# Mutating a nanobody against Lactococcus excisionase

The nanobody covers a surface of Lactococcus excisionase where helices meet loops, and where hydrophobic side chains lie among acidic residues and lysines.

Target sequence: MDINNFPDKLFTKKQLLEKFFPAIHKSTLERYMRDINKNDDFKEIISRPTSQMTLINAKGFFLYLKYKESQLHK

Starting nanobody: ELQLVESGGGLVQAGGSLTVSCAASGFTFDVFDMHWSRQAPGKERELVATIGVDGSTNYADTVKGRFTISRDNAKNTLYLQMNSLKPEDTAMYYCARRTPFSSRRVYWGQGTQVTVSG

Structure prediction before any mutation:
């Protein structure tokens, strides 16, 4: 998929999956988010403006998936 | 360990051309934005050119039309082609890696000196 299809904008978890990643289940996203929070290069793609709100940068998440793909092909 | 090593600097006459390079290692090069900055003696460091993971480029007004940033993801190398060089282009040129979506973490190389005489 082309990076240009993923805006540099924040979305809720539901919006992110529905608009950009419909094949990813919520449980899979939660696993990725735990790993992202431990990665100094990518953790900034997750924003928590309040304790009840989690937002994710769509372009950032796409690049995280590309990074993960490169790790699998090591 | 993350490393950015610039090379290719030197002395060049006004009107001349020079390419500087940045060899990157220790990270997945093709998922980060990269840029060149420069710092002239007695001046603050200024952004010269950026290149995104999508290949998009942006240039400072002072170098537009004369400088070209490019990247070779297969070689983990960033380039800056400088044409029509002027004495005011004299500076230490730095390679930098930026986090994908925030400028909070910028990793800098050691720099390579470009000196334009005449």

Initially, binder Phe101 in CDR3 lies against target Ile45, Asn57, Lys59, Gly60 and Leu63, while binder Arg97 and Arg105 form salt bridges with target Asp41 and Asp40, respectively. Numbering is sequential along each chain and follows no antibody scheme.

All structures and outcomes here are computed, and none has been confirmed by experiment. Each mutant is compared with the parent sequence, the best design so far, which changes only where stated.

## Val31Met and Pro100Ala

Val31Met with Pro100Ala is worth a look, because it impairs predicted binding. In the parent, Val31 in CDR1 rests against target Tyr67, and Pro100 in CDR3 grazes target Asp41, Phe42 and Leu63. The mutant cannot be placed reliably, so its contacts offer no explanation.

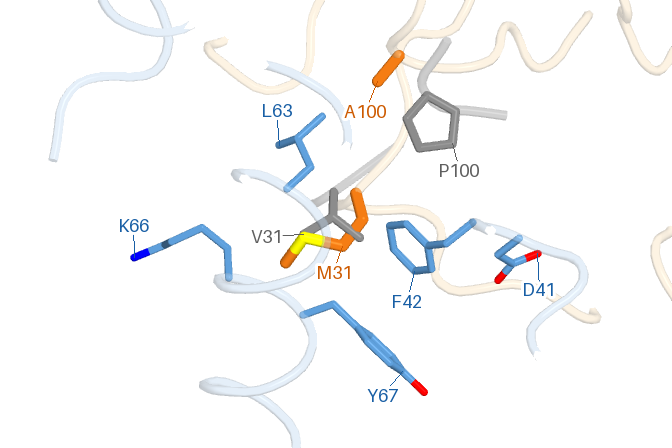
Val31Met and Pro100Ala near target Asp41, Leu63 and Tyr67, with old side chains gray, new ones orange and target residues blue. In every panel, a dashed line is a polar contact in that particular model; the text counts only contacts that most of the models share.

## Val31Met

With Val31Met alone, the binder likely ranks below the parent sequence. No dependable binding mode emerges, but the longer, more flexible methionine may fit poorly against target Tyr67 in this background.

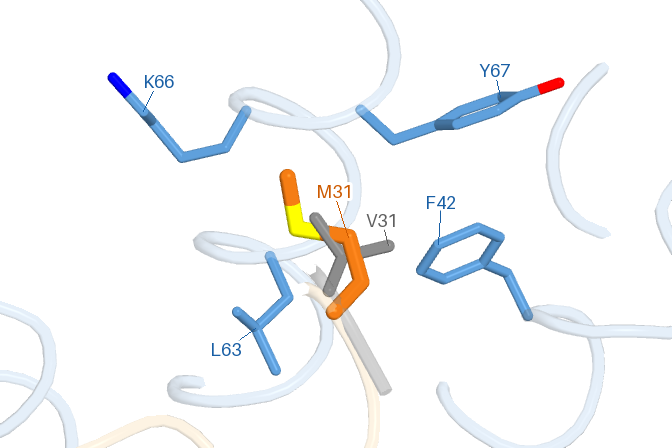
Val31Met beside target Lys66 and Tyr67.

## Pro100Ala and Phe101Tyr

Following Pro100Ala and Phe101Tyr, predicted binding is essentially unaltered. Tyrosine keeps the ring's contacts with target Ile45, Asn57 and Gly60. Binder Ser102 switches its hydrogen bond from target Glu44 to Asp8, and binder Ser103 takes over Glu44, apparently an even trade.

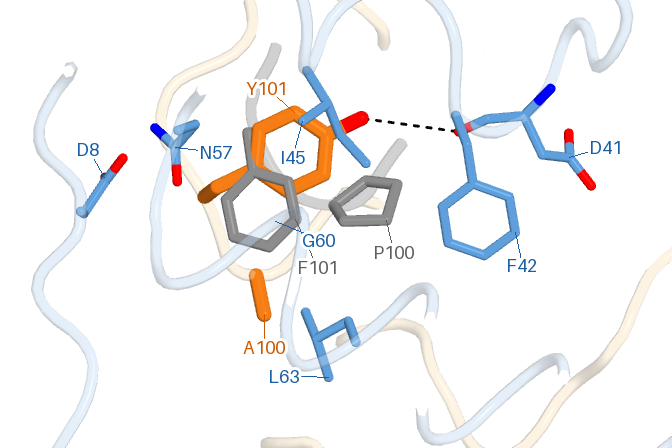
Pro100Ala and Phe101Tyr near target Asp8, Ile45 and Asn57.

## Phe101Glu

Due to Phe101Glu, the modelled interaction is undermined, and the binder's placement becomes uncertain. A carboxylate is costly to strip of water, so it probably makes a poor substitute for a ring against target Ile45 and Leu63.

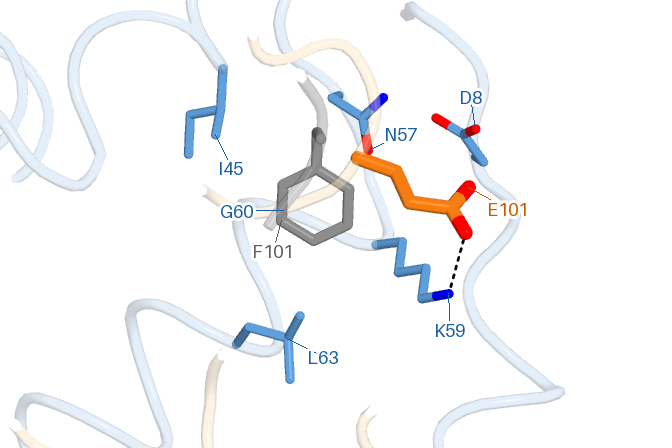
Phe101Glu among target Ile45, Gly60 and Leu63.

## Pro100Ala, Phe101Tyr and Arg104Gly

Combining Pro100Ala, Phe101Tyr and Arg104Gly deserves a look, because it improves predicted binding. Binder Tyr101 covers target Ile45, Gly60 and Leu63, while binder Ser102 leaves target Glu44 to hydrogen-bond with Asp8 through both backbone and side chain. Binder Arg104 has no steady partner, and its replacement just brushes target Glu44.

The first two mutations are neutral as a pair, so Arg104Gly makes the difference here, perhaps by letting the loop bend more freely. All three enter the parent sequence.

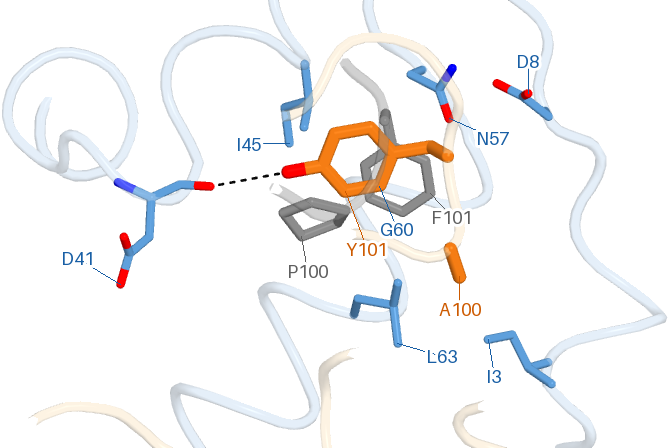
Pro100Ala and Phe101Tyr near target Ile45, Gly60 and Leu63.

## Thr28Pro and Val31Met

With Thr28Pro and Val31Met, the binder likely ranks above the parent sequence, and both are kept. In CDR1, Thr28 meets target Tyr67, whereas Pro28 also reaches target Asp41 and Phe42. Met31 retains valine's contacts with target Lys66 and Tyr67. Proline may add surface and stiffen the loop, but it is never tested alone, and the earlier Val31Met mutant has a different CDR3.

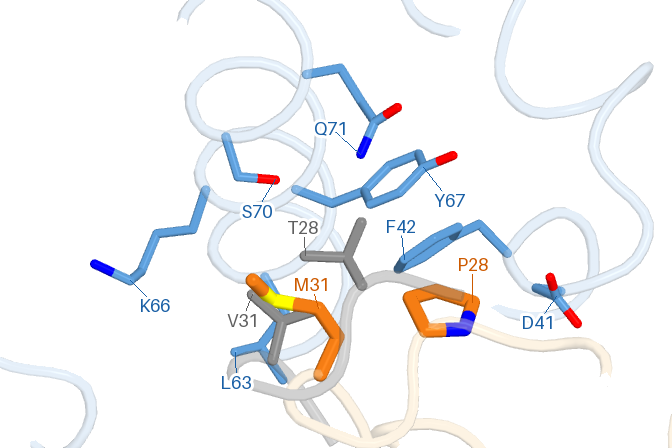
Thr28Pro and Val31Met near target Phe42, Lys66 and Tyr67.

## Arg97Leu, Tyr101Ala and Ser102Asn

Following Arg97Leu, Tyr101Ala and Ser102Asn, predicted binding is greatly reduced, with no reliable complex. These CDR3 mutations remove the charge paired with target Asp41, delete the ring against target Ile45 and Asn57, and alter the residue bonded to target Asp8. Any of them could contribute.

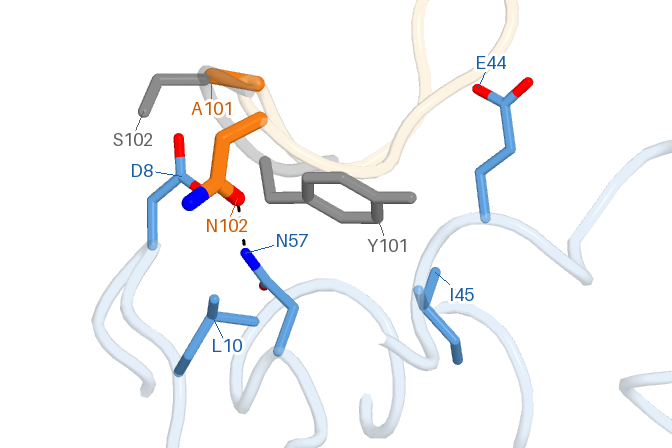
Tyr101Ala and Ser102Asn near target Asp8, Ile45 and Asn57.

## Ala100Pro

Due to the reversion Ala100Pro, the computed interaction is undermined. Alanine only skims target Lys59 and Leu63, while proline presses against Leu63. Closer contact does not explain the loss, but proline's constrained backbone may suit this loop less well.

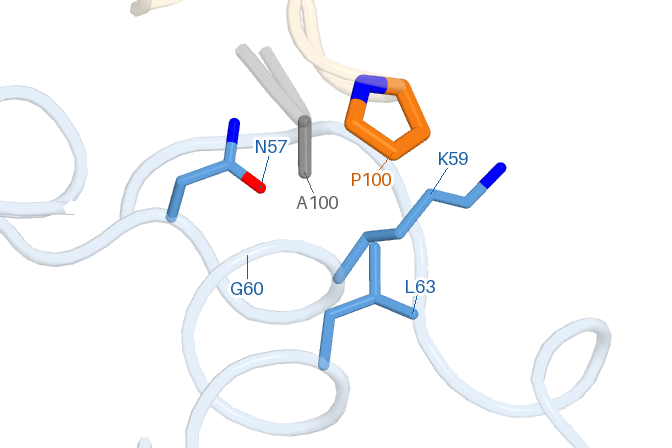
Ala100Pro beside target Lys59 and Leu63.

## Ala100Pro and Tyr101Phe

Ala100Pro with Tyr101Phe merits attention, because it severely impairs predicted binding. Binder Tyr101 lies against target Ile45 and Asn57 in the parent, but the mutant has no trustworthy placement. The loss exceeds that from Ala100Pro alone, suggesting that the tyrosine hydroxyl helps, at least alongside proline.

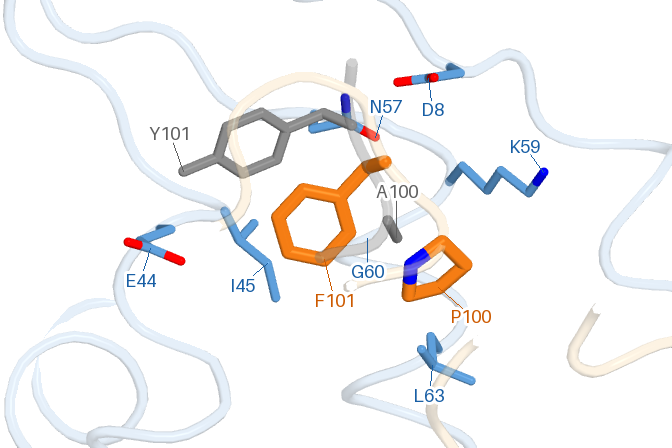
Ala100Pro and Tyr101Phe near target Ile45, Asn57 and Leu63.

## Met34Phe

With Met34Phe, the binder likely ranks above the parent sequence, and the mutation is carried forward. Neither side chain at this CDR1 position steadily touches the target, and binder Pro28 loses contact with target Asp41. The contacts leave the gain unexplained, though phenylalanine might support the loops from within.

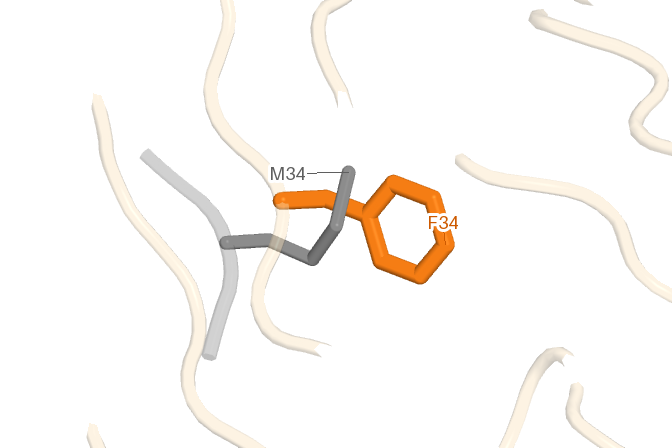
Met34Phe, with no target residue close enough to draw.

## Ala100Pro and Tyr101Phe alongside Phe34

Following Ala100Pro and Tyr101Phe in this new parent, predicted binding is sharply reduced. The ring at 101 exchanges target Asn57 for Phe42. Meanwhile, binder Pro28 and Met31 lose target Phe42, and binder Phe32 loses target Asp41. A change in CDR3 thus seems able to unseat CDR1.

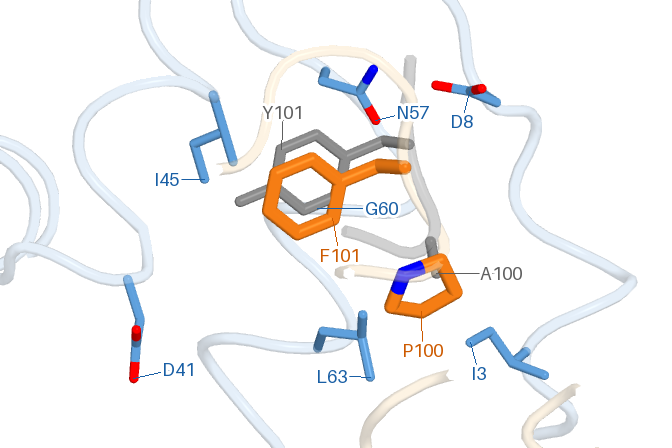
Ala100Pro and Tyr101Phe near target Ile3, Ile45 and Leu63.

## Ser56Pro and Val106Ile

Under Ser56Pro and Val106Ile, the modelled interaction is essentially undisturbed. These positions, in CDR2 and CDR3 respectively, make no lasting target contact before or after, which may explain their tolerance.

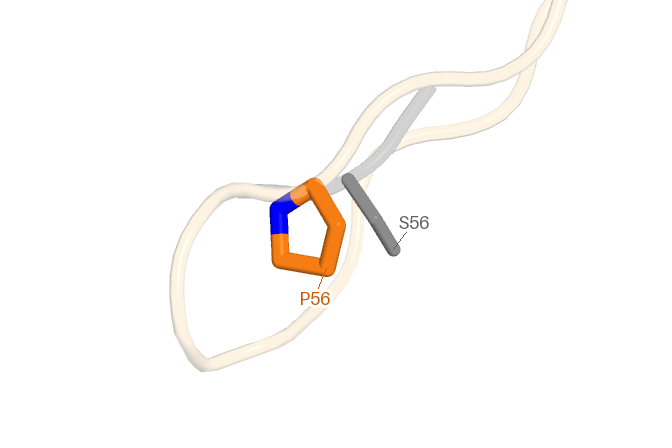
Ser56Pro, with no target residue within drawing range.

## Asp30Glu, Ser56Pro and Ser103Thr

Asp30Glu with Ser56Pro and Ser103Thr is worth examining, because it improves predicted binding. The longer Glu30 in CDR1 just reaches target Ser70, while Pro56 still has no steady contact. Thr103 preserves serine's hydrogen bond to the backbone of target Glu44, and its branching might steady CDR3. No single mutation can be credited, and all three join the parent sequence.

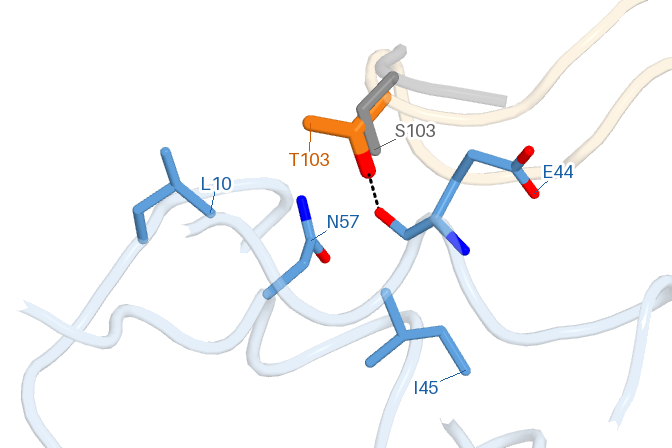
Ser103Thr near target Leu10, Glu44 and Ile45.

## Pro28Leu and Ser102Thr

With Pro28Leu and Ser102Thr, the binder likely ranks far below the parent sequence, and its position on the target is unresolved. Leucine replaces the compact ring against target Phe42 and Tyr67, while threonine adds a methyl group beside the hydrogen bonds to target Asp8. Either could spoil a close fit.

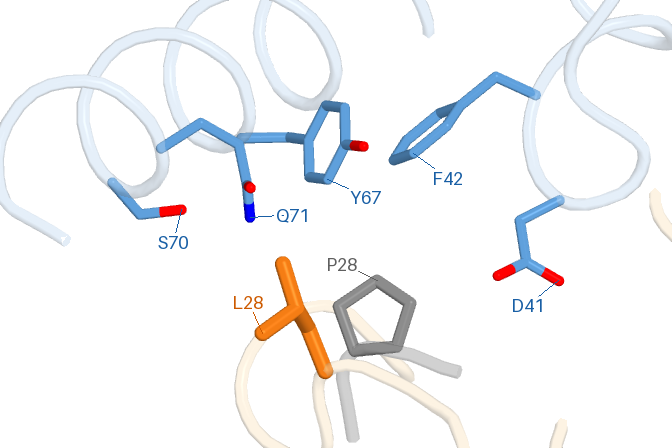
Pro28Leu beside target Phe42 and Tyr67.

## Met31Val and Arg105Lys

Following Met31Val and Arg105Lys, expected binding is greatly reduced. Valine keeps target Tyr67 but trades Lys66 for Phe42. Lysine retains arginine's contact with target Glu44 and adds a salt bridge to it, so a new charge pair does not guarantee improvement. The two effects cannot be separated.

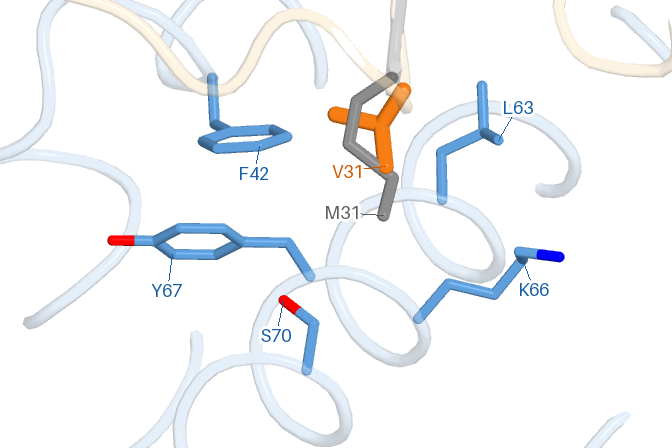
Met31Val near target Phe42, Lys66 and Tyr67.

## Met31Tyr, Arg97Phe and Tyr101His

Due to Met31Tyr, Arg97Phe and Tyr101His, the predicted interaction is severely undermined. Phe97 cannot form the salt bridge to target Asp41, His101 gives up target Gly60 and Leu63, and Tyr31 leaves target Tyr67 for Phe62. The binder shifts, pulling its Pro28 and Phe32 off target Phe42. New hydrogen bonds to target Glu44 and Gln71 apparently fail to compensate.

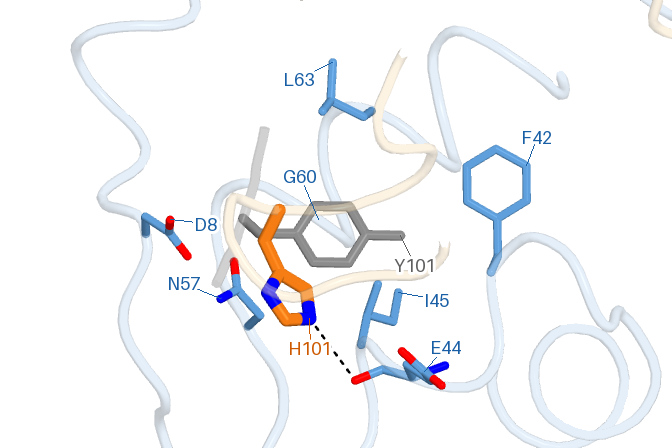
Tyr101His near target Glu44, Ile45 and Asn57.

## Phe32Lys and Arg105Asn

Phe32Lys with Arg105Asn deserves attention, because it greatly impairs predicted binding. In the parent, Phe32 leans on target Asp41 and Phe42, and Arg105 lies along target Glu44. The mutant yields no convincing complex. Lysine may be unable to replace the aromatic surface despite the nearby acid, or asparagine may be too short.

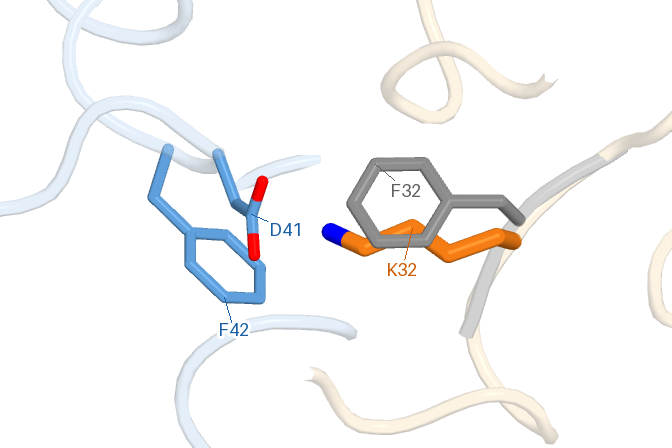
Phe32Lys beside target Asp41 and Phe42.

## Ser102Leu

With Ser102Leu, the binder likely ranks far below the parent sequence. The backbone hydrogen bond to target Asp8 survives, but the side-chain bond gives way to a hydrocarbon resting against the acidic residue. This single mutation suggests that the site needs a small hydrogen-bond donor.

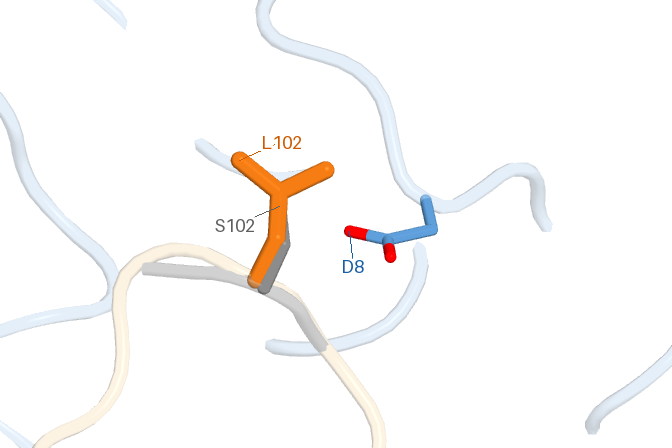
Ser102Leu beside target Asp8.

## Gly104Glu

Following Gly104Glu, predicted binding is reduced. Glutamate loses glycine's light touch on target Glu44. Although some contacts form elsewhere, binder Thr103 loses its hydrogen bond to the Glu44 backbone, and binder Phe32 leaves target Phe42. Both arginine and glutamate fare worse than glycine here, so size or backbone freedom probably matters more than the sign of the charge.

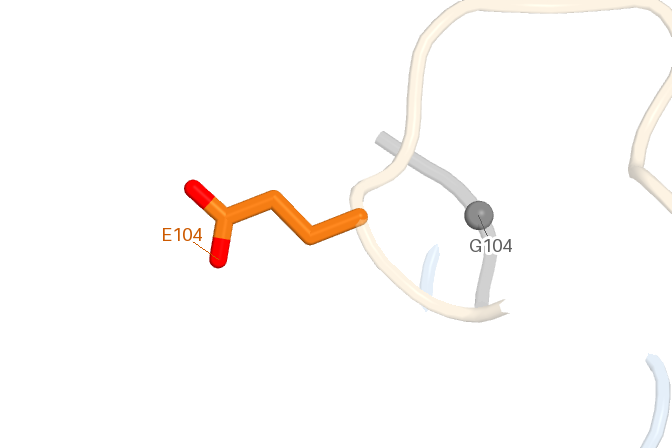
Gly104Glu, with the old binder laid onto the new pose and no target residue near enough to draw.

## The final design

The best design carries Thr28Pro, Asp30Glu, Val31Met, Met34Phe, Ser56Pro, Pro100Ala, Phe101Tyr, Ser103Thr and Arg104Gly. Its predicted binding is far better than that of the start, and its interface is modelled with moderate confidence.

Final sequence: ELQLVESGGGLVQAGGSLTVSCAASGFPFEMFDFHWSRQAPGKERELVATIGVDGPTNYADTVKGRFTISRDNAKNTLYLQMNSLKPEDTAMYYCARRTAYSTGRVYWGQGTQVTVSG

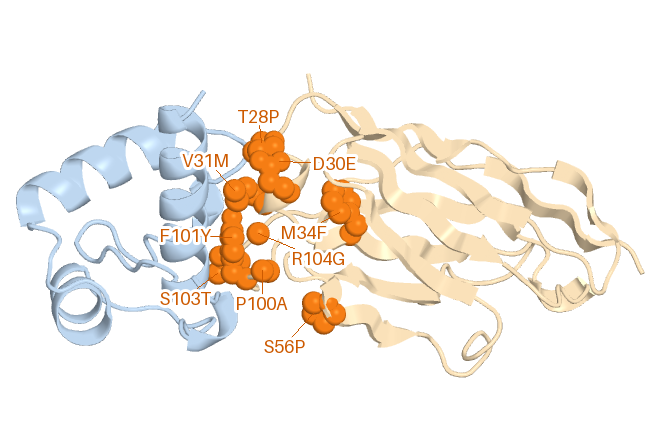
The final complex, with the target pale blue, the binder pale orange and side chains that differ from the start as orange spheres.

## What this target wants from a binder

In CDR3, the predictions favor tyrosine at 101 against target Ile45, Asn57, Gly60 and Leu63, serine at 102 for target Asp8, and small flanking residues, alanine at 100 and glycine at 104. The favored design also offers a hydroxyl at 103 to the backbone of target Glu44, lays Arg105 along that residue, and pairs Arg97 with target Asp41, though neither arginine is tested alone.

In CDR1, they favor nonpolar Pro28, Met31 and Phe32 over the patch around target Phe42 and Tyr67, on evidence largely from combined mutations. Binder Phe34 helps without steady contact.

They disfavor glutamate at binder positions 101 and 104, leucine at 102, proline at 100 once the loop is remodelled, and combinations that strip away the interface's aromatic rings. These preferences can depend on context, since Met31 lowers predicted binding in the starting nanobody yet belongs to the best one.